User: How does this nanobody sit on its target, a nuclear transport factor 2 family protein from Sphingobium?

Target: MSDQGPIRHREQILLRLFFEHGAAERAGDVDAVMATLCDDPYYEFFPLNYRVEGTAAVREFYARMLGANAPGSQTFRITDTSGNLGDLNSPCDVIWIGNDSMVTRDDLLMTDADGRERSLRYLSIFTLKGMKLEGERIYMSQGAADYIRESLGEDFVSLPGVSIID

Starting design: QVQLVESGGGLVQAGGSLRLSCAASGRTSEIVEVGWFRQAPGKEREFVAVVHLFLGTTDYAHSVKGRFTISRDNAKNTVYLQMNSLKPEDTAVYYCAVKSIFGGGRRYKYWGQGTQVTVSS

Folding the sequences together gives this model.
């Protein structure tokens, strides 16, 4: 029968933050994204091998990915071909959830500058610190990694709080 | 797996009201969205209303907006559809369906058996 009982209190907190975080990202609302994160968040990206630490660096990551400064207007577009209602129907595939962490899988369709459709895949590990998200550890296909690198720009790795993982 | 049971359908005069219930059991912690759909004889199934169980946001088909309200009682694992100002064109079998946090999230994964709503002139 069911191997899981009701989602436990910590798991419910994590899921709520995850959905709020995703909704803020889709709205391009950097302040709302940051409000879901703890005081000293950090992100890791593979195979890029970037580590982004602290509120200031993580905010700059999101400003570049979601804001008007994004360099991606002529390189890639993300196309949602599902036809589902707004963000209520956005893809969500939680493949594991535990006490203070969960793993999600995302498959995005995008159209590159040449008009070719591409599938971008990645796994994200979300962790909870206190009552907020600690950050994400993201493992990506090469196409997803290229999209992130192009969106961030060449100078991103030189910013305070950003480093290369050995 | 999730089991869904609709109830509250019946015969009602135009202008009247009904409240449908969708009771969920099984792995209910997997449920992210609950939607209501309807299918009239000879027509395709159409979307009616949806609620996101974590965000609380809702949406409605244009044909029912302002007349129908989706709501939930988390303690009972039940979602309601309050249908007011009913019209003969609301006559249909009404189904509830859910999206799970597992399994892609793009499609309604579990469906109820449906409850008949008939609105007479």
């Amino acid at each position: 029968m069911s191997d899981q009982g009701p989602i436990r209190h910590r798991e419910q907190i994590l899921l709520r933050l995850f959905f709020e975080h995703g909704a803020a990202e889709r709205a391009g609302d950097v302040d709302a994204v940051m409000a879901t994160l703890c005081d000293d968040p950090y992100y890791e990206f593979f195979p890029l091998n970037y580590r982004v630490e602290g509120t200031a660096a993580v905010r700059e990551f999101y400003a570049r990915m979601l804001g008007a400064n994004a360099p991606g207007s002529q390189t890639f577009r993300i196309t949602d071909t599902s036809g589902n209602l707004g963000d209520l129907n956005s893809p969500c595939d939680v493949i594991w959830i535990g006490n203070d962490s969960m793993v999600t899988r995302d498959d995005l369709l995008m159209t590159d500058a040449d008009g070719r459709e591409r599938s971008l895949r990645y796994l994200s590990i979300f962790t909870l610190k206190g009552m907020k998200l600690e950050g994400e550890r993201i493992y990506m296909s090469q196409g997803a990694a290229d999209y992130i690198r192009e969106s961030l720009g060449e100078d991103f790795v030189s910013l305070p709080g950003v480093s290369i993982i050995d | 797996q999730v089991q869904l049971v609709e109830s509250g359908g019946g015969l009602v005069q135009a202008g009247g009201s009904l409240r449908l219930s969708c009771a969920a059991s099984g792995r209910t912690s997997e449920i992210v969205e609950v939607g209501w759909f309807r299918q009239a004889p000879g027509k395709e199934r159409e979307f009616v209303a949806v609620v996101h169980l974590f965000l609380g946001t809702t949406d409605y088909a244009h044909s029912v907006k302002g007349r129908f309200t989706i709501s939930r009682d988390n303690a009972k694992n039940t979602v309601y559809l309050q249908m007011n100002s009913l019209k003969p064109e609301d006559t249909a079998v009404y189904y509830c369906a859910v999206k799970s946090i597992f399994g892609g999230g793009r499609r309604y994964k579990y469906w109820g058996q449906g409850t008949q709503v008939t609105v007479s002139s």

Expert: The structures and outcomes here are all computed, not measured. Numbering runs sequentially along each chain, without an antibody scheme.

The binder's Val32, His52, Phe54, Leu55 and Ile101 gather around Phe19 on a target helix. In CDR3, Ile101, Gly104 and Gly105 make backbone hydrogen bonds to the target strand spanning Cys92 to Val94.

User: Is the effect of tyrosine in place of Glu33 and lysine in place of Leu55 positive, negative or null?

Expert: Strongly negative for predicted affinity. Originally, Glu33 touches target Leu88, and Leu55 lies against target Phe19 and Glu20. The variant cannot be placed reliably, so its contacts are unknown.

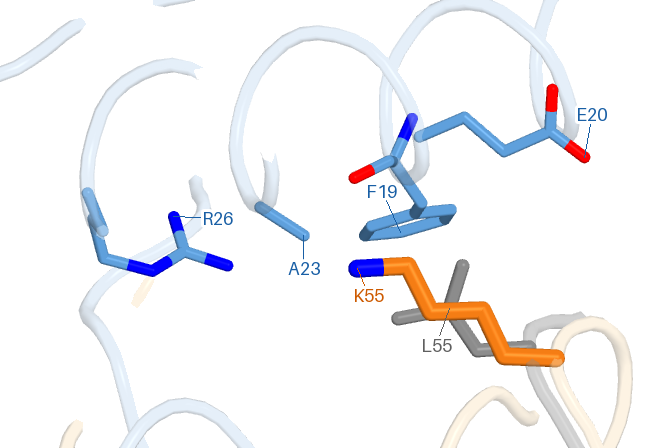
Lysine (orange) in place of Leu55 (gray), overlaid on the earlier pose, with target Phe19, Glu20, Ala23 and Arg26 (blue). In every panel, a dashed line is a polar contact in that particular model; a bond that most other predictions lack is treated as absent in the text.

User: Could leucine in place of Val32 and valine in place of Leu55 boost binding?

Expert: No, predicted binding drops sharply. Both original residues touch target Phe19, and no dependable pose emerges after the swaps. Both remain hydrophobic, which suggests that shape matters here.

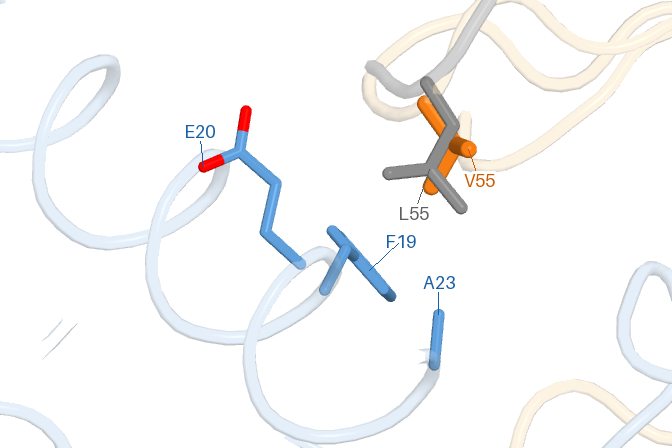
Valine in place of Leu55, overlaid on the earlier pose, with target Phe19, Glu20 and Ala23.

User: How does a design with leucine in place of Lys99 and tryptophan in place of Gly105 fare?

Expert: It is predicted to fare far worse than the start. Lys99 only grazes target Asn84, while Gly105 bonds backbone to backbone with target Cys92. The new pose is too uncertain to explain the loss.

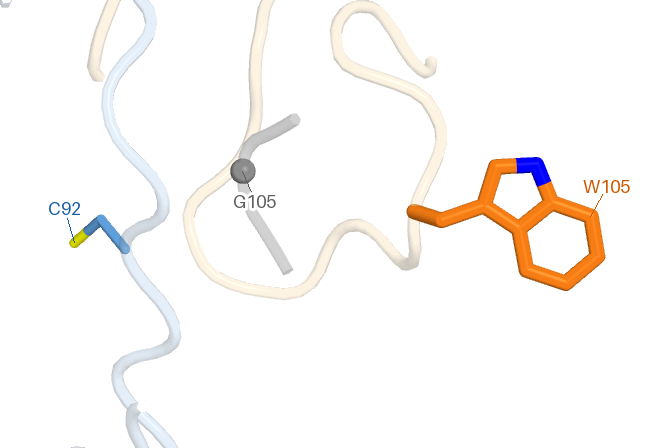
Tryptophan in place of Gly105, overlaid on the earlier pose, with target Cys92.

User: How does affinity change with leucine in place of Gly105 and asparagine in place of Arg106?

Expert: Predicted affinity rises, making this the best design so far. Leu105 keeps the backbone bond to target Cys92, adds one to Ser90, and nestles against Phe18, Phe19, Cys92 and Val94. Asn106 still touches target Pro91 but lacks arginine's hydrogen bonds to Asn84 and Asp107.

The pose shifts, parting binder Phe47 from target Leu85 and breaking Ile101's backbone bond to target Val94. Covering a hydrophobic patch plausibly outweighs these losses, though neither mutation is isolated.

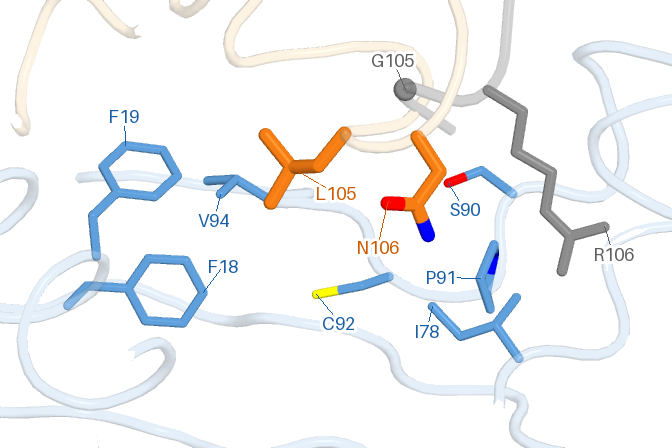
Leucine in place of Gly105 and asparagine in place of Arg106, with target Phe18, Phe19, Pro91, Cys92 and Val94.

User: Building on that, what is the effect of valine in place of Leu55 and phenylalanine in place of Gly104?

Expert: Strongly negative, by prediction. Leu55 meets the target helix and Gly104's backbone bonds to target Asp93, but the variant has no trustworthy placement. Both designs carrying Val55 do badly, though each includes another mutation.

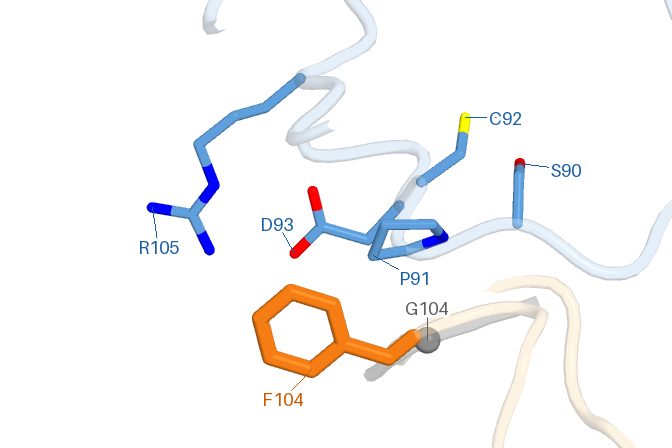
Phenylalanine in place of Gly104, with target Ser90, Pro91, Cys92, Asp93 and Arg105.

User: Could asparagine in place of Gly26 and histidine in place of Gly103 strengthen binding?

Expert: No, binding is expected to weaken. Position 26 makes no lasting contact either way. Gly103's backbone bonds to target Asp93, whereas histidine finds no stable partner. In the shifted pose, Gly104 also loses Asp93, although Ile101 regains its bond to target Val94. The loop may need glycine's flexibility here.

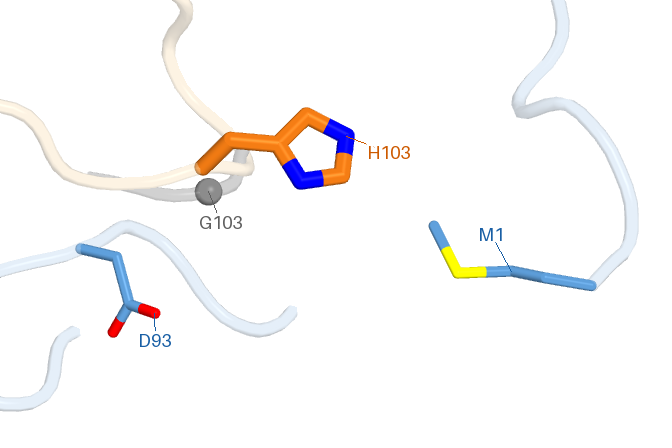
Histidine in place of Gly103, with target Met1 and Asp93.

User: How does tyrosine in place of Phe54 fare?

Expert: It fares better in the prediction and joins the best design so far. The ring keeps its contacts with target Leu15, Arg16 and Phe19 and now reaches Gln12. This lone mutation earns the credit, perhaps because its hydroxyl suits the polar edge of the patch.

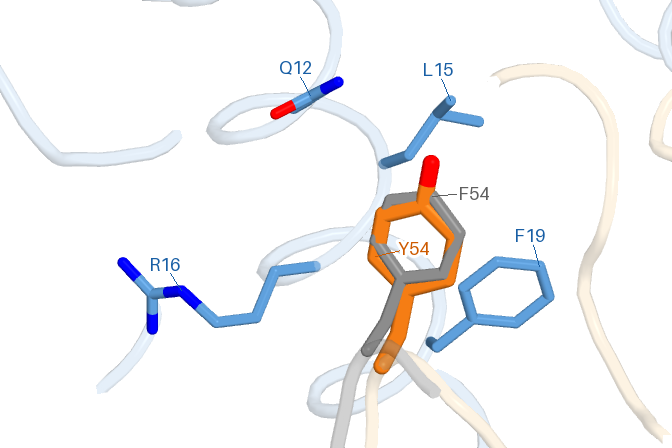
Tyrosine in place of Phe54, with target Gln12, Leu15, Arg16 and Phe19.

User: Describe the change in affinity with leucine in place of Phe102 and serine in place of Leu105.

Expert: Predicted affinity falls steeply. Position 102 keeps target Val94 but loses Gln4. Ser105 merely brushes the target, without leucine's packing against Phe19 and Cys92 or its backbone bond. The binder shifts, separating Ser29 from target Ile7 and Tyr54 from target Gln12. Reduced hydrophobic contact is a likely cause.

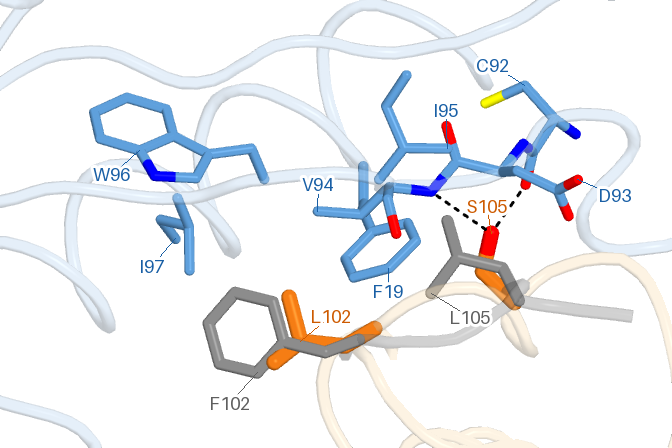
Leucine in place of Phe102 and serine in place of Leu105, with target Phe19 and Cys92 through Ile97.

User: Is tyrosine in place of Arg27, with aspartate in place of Leu55, positive, negative or null?

Expert: The computed effect is strongly negative, with no reliable pose. Arg27 forms a salt bridge with target Asp3, which tyrosine cannot, and bonds to the backbone of Gln4. Aspartate might also repel target Glu20, which Leu55 touches.

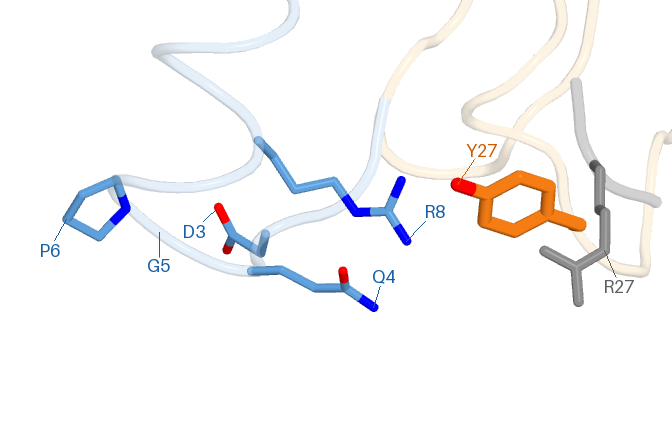
Tyrosine in place of Arg27, with target Asp3, Gln4, Gly5, Pro6 and Arg8.

User: Could phenylalanine in place of Leu53 and threonine in place of Ser100 boost binding?

Expert: Yes, predicted binding improves, and both mutations carry forward. Neither position consistently touches the target before or after, though binder Asn106 picks up contact with target Pro91 again. The mutations may help shape the loops, but the contacts explain little.

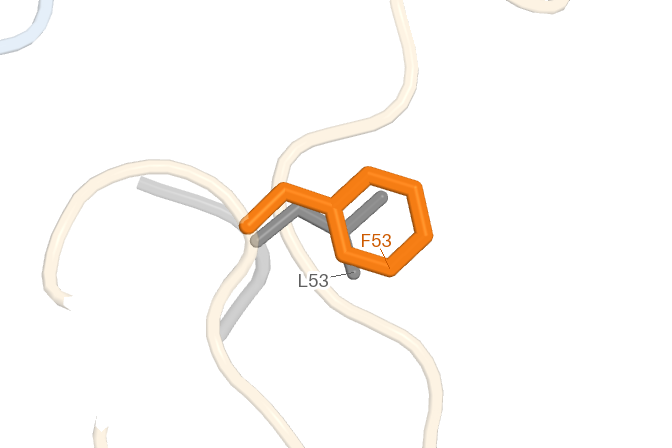
Phenylalanine in place of Leu53, with no target residue near enough to draw.

User: How does arginine in place of Gly104, with serine in place of Tyr108, compare with the best design so far?

Expert: It is predicted to fare worse. Gly104 only skims target Cys92 and Asp93. Arginine contacts Asp93 and forms a salt bridge with target Asp80, but approaches the like charge of target Arg105. Position 108 stays uninvolved.

The shifted pose restores Ile101's bond to target Val94 and Phe102's contact with target Ile95. However, binder Leu105 loses target Phe18, Phe19 and the Cys92 bond, which probably costs more.

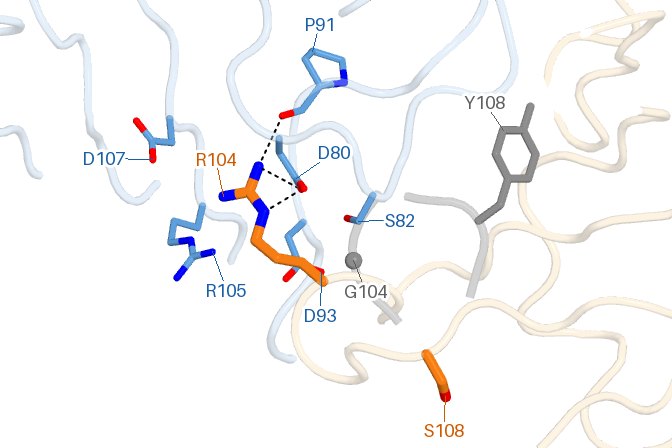
Arginine in place of Gly104 and serine in place of Tyr108, with the old binder overlaid on the new pose near target Asp80, Asp93 and Arg105.

User: What happens to affinity with arginine in place of Leu55 and phenylalanine in place of Leu105?

Expert: Predicted affinity falls sharply. Both keep their predecessors' partners, with Arg55 adding target Ala23 and Phe105 adding target Asp93 and Val94. The pose moves and CDR3 gains hydrogen bonds to the strand, but His52 leaves target Phe19 and Phe102 leaves target Ile97. Larger side chains may add contacts while displacing their neighbors.

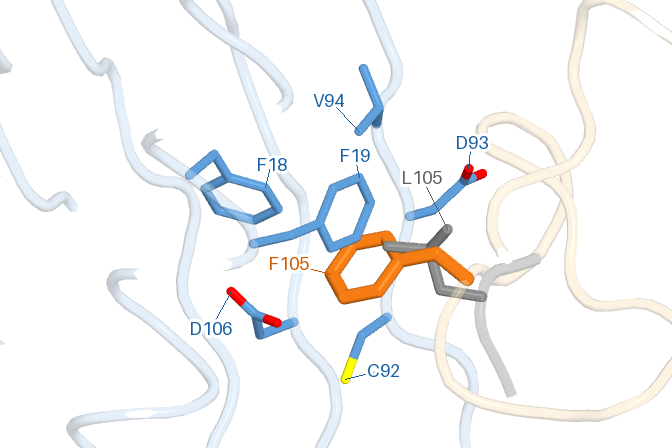
Phenylalanine in place of Leu105, with target Phe18, Phe19, Cys92, Asp93 and Val94.

User: What is the effect of asparagine in place of Asp59 and lysine in place of Tyr108?

Expert: Negative for modelled binding. Neither original residue has a steady target partner, and afterward only Asn59 grazes target Asp87. Yet the binder moves: Phe47 meets target Gly86, Lys99 meets target Leu85, and Gly104 bonds to target Asp93. Leu105 loses both target phenylalanines and its backbone bond, which may explain the decline.

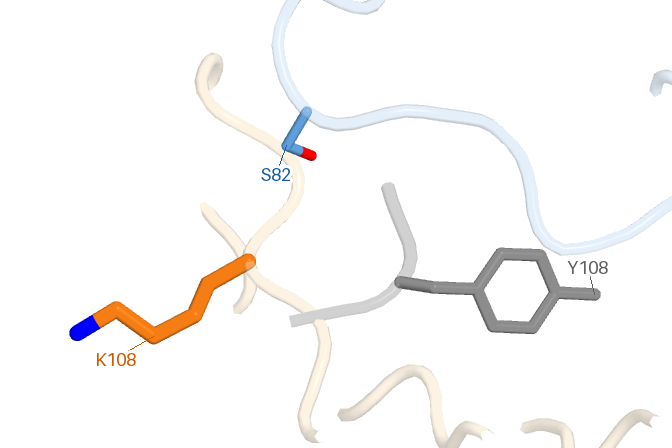
Lysine in place of Tyr108, with the old binder overlaid on the new pose near target Ser82.

User: Could glycine in place of Tyr54 and glutamine in place of Asn106 improve binding?

Expert: No, it is expected to be far weaker, and the pose is different. Tyrosine's packing along the helix gives way to a backbone hydrogen bond with target Glu20. Position 106 leaves target Pro91 and bonds to target Arg26. These polar contacts seem a poor exchange for the lost packing.

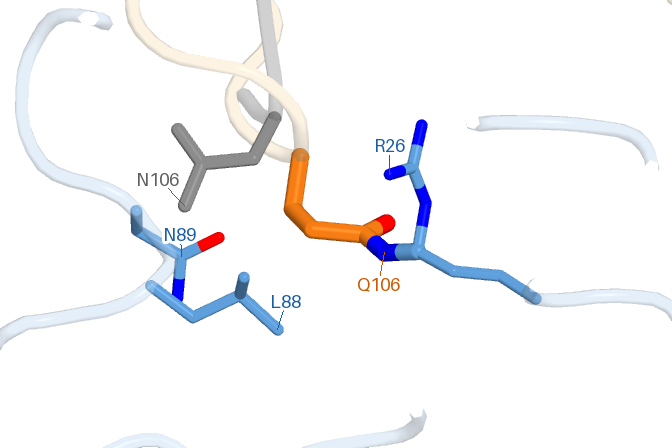
Glutamine in place of Asn106, with the old binder overlaid on the new pose near target Arg26, Leu88 and Asn89.

User: How does tryptophan in place of Tyr54 fare alongside phenylalanine in place of Leu105?

Expert: Far worse, in the prediction. Tryptophan touches the same helix residues as tyrosine, and Phe105 again adds target Asp93 and Val94. As the pose shifts, Asn106 bonds to target Cys92 and Ile101 loses target Ile7. The contacts do not explain so large a drop, though the bigger rings may fit poorly.

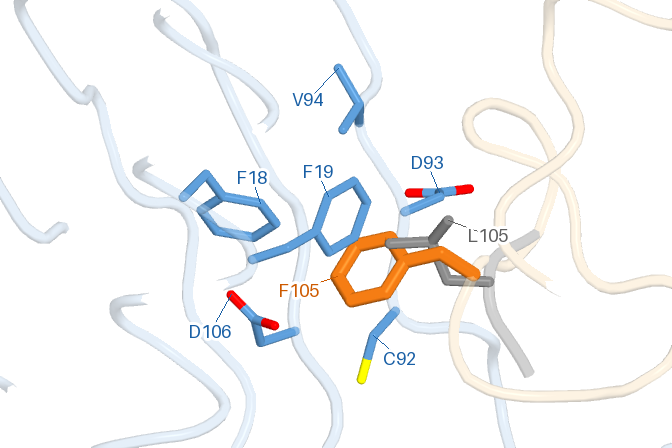
Phenylalanine in place of Leu105, with target Phe18, Phe19, Cys92, Asp93 and Val94.

User: Describe the change in affinity with arginine in place of Tyr54 and aspartate in place of Asn106.

Expert: Predicted affinity falls greatly, and no credible pose remains. Tyr54 lies along the target helix and Asn106 against target Pro91. Arginine could bring a like charge beside target Arg16, but either mutation may be responsible.

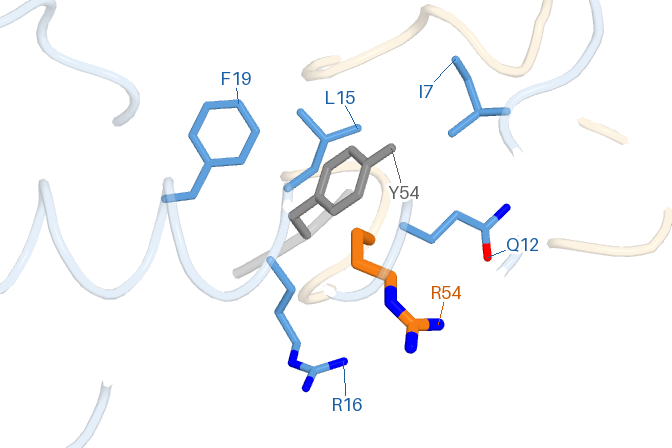
Arginine in place of Tyr54, overlaid on the earlier pose, with target Gln12, Leu15, Arg16 and Phe19.

User: Is tryptophan in place of Glu33, with asparagine in place of Asp59, positive, negative or null?

Expert: Strongly negative for predicted affinity. Neither position holds a lasting contact in the best design so far. Now Trp33 touches target Leu88, Asn59 bonds to the backbone of target Gly86, and Phe47 reaches target Leu85. Leu105 again loses target Phe18, Phe19 and the Cys92 bond, suggesting that engaging this loop pulls the binder from a more valuable patch.

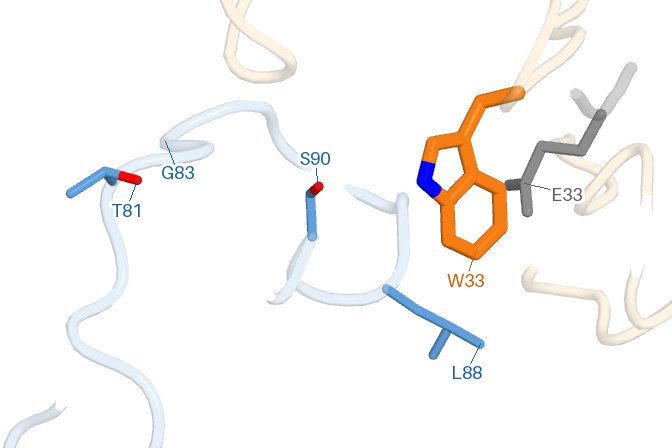
Tryptophan in place of Glu33, with target Thr81, Gly83, Leu88 and Ser90.

User: Which design comes out best, and what does this target want?

Expert: The design carrying Phe53, Tyr54, Thr100, Leu105 and Asn106 is predicted to bind far better than the start, with a confidently modelled interface.

Final design: QVQLVESGGGLVQAGGSLRLSCAASGRTSEIVEVGWFRQAPGKEREFVAVVHFYLGTTDYAHSVKGRFTISRDNAKNTVYLQMNSLKPEDTAVYYCAVKTIFGGLNRYKYWGQGTQVTVSS

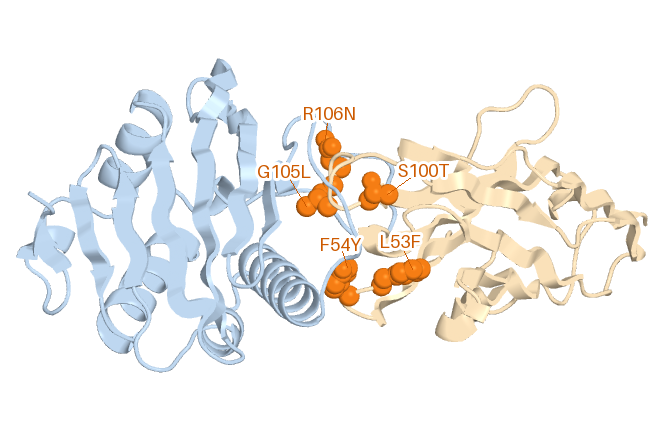
The final complex, with the target pale blue, the binder pale orange and side chains that differ from the start as orange spheres.

The predictions favor a hydrophobic cluster around target Phe19, formed by binder Val32, His52, Tyr54, Leu55 and Leu105. Position 54 does best with an aromatic ring bearing a polar tip, the only preference shown by a single mutation. Leucine is favored at 55 and at 105, where it bridges the target's helix and strand while bonding to the Cys92 backbone.

Hydrophobic Ile101 and Phe102 cover target Val94, and Asn106 rests on target Pro91. At the edges, Arg27 and Ser29 meet the target's N-terminal loop, and Phe37 touches target Leu85.

The predictions also favor keeping glycine at 103 and 104, and avoiding charge at 54 or 55 and either tiny or aromatic residues at 105, although these lessons come from paired mutations. They consistently disfavor new contacts gained at the cost of Leu105's hold on target Phe18, Phe19 and Cys92.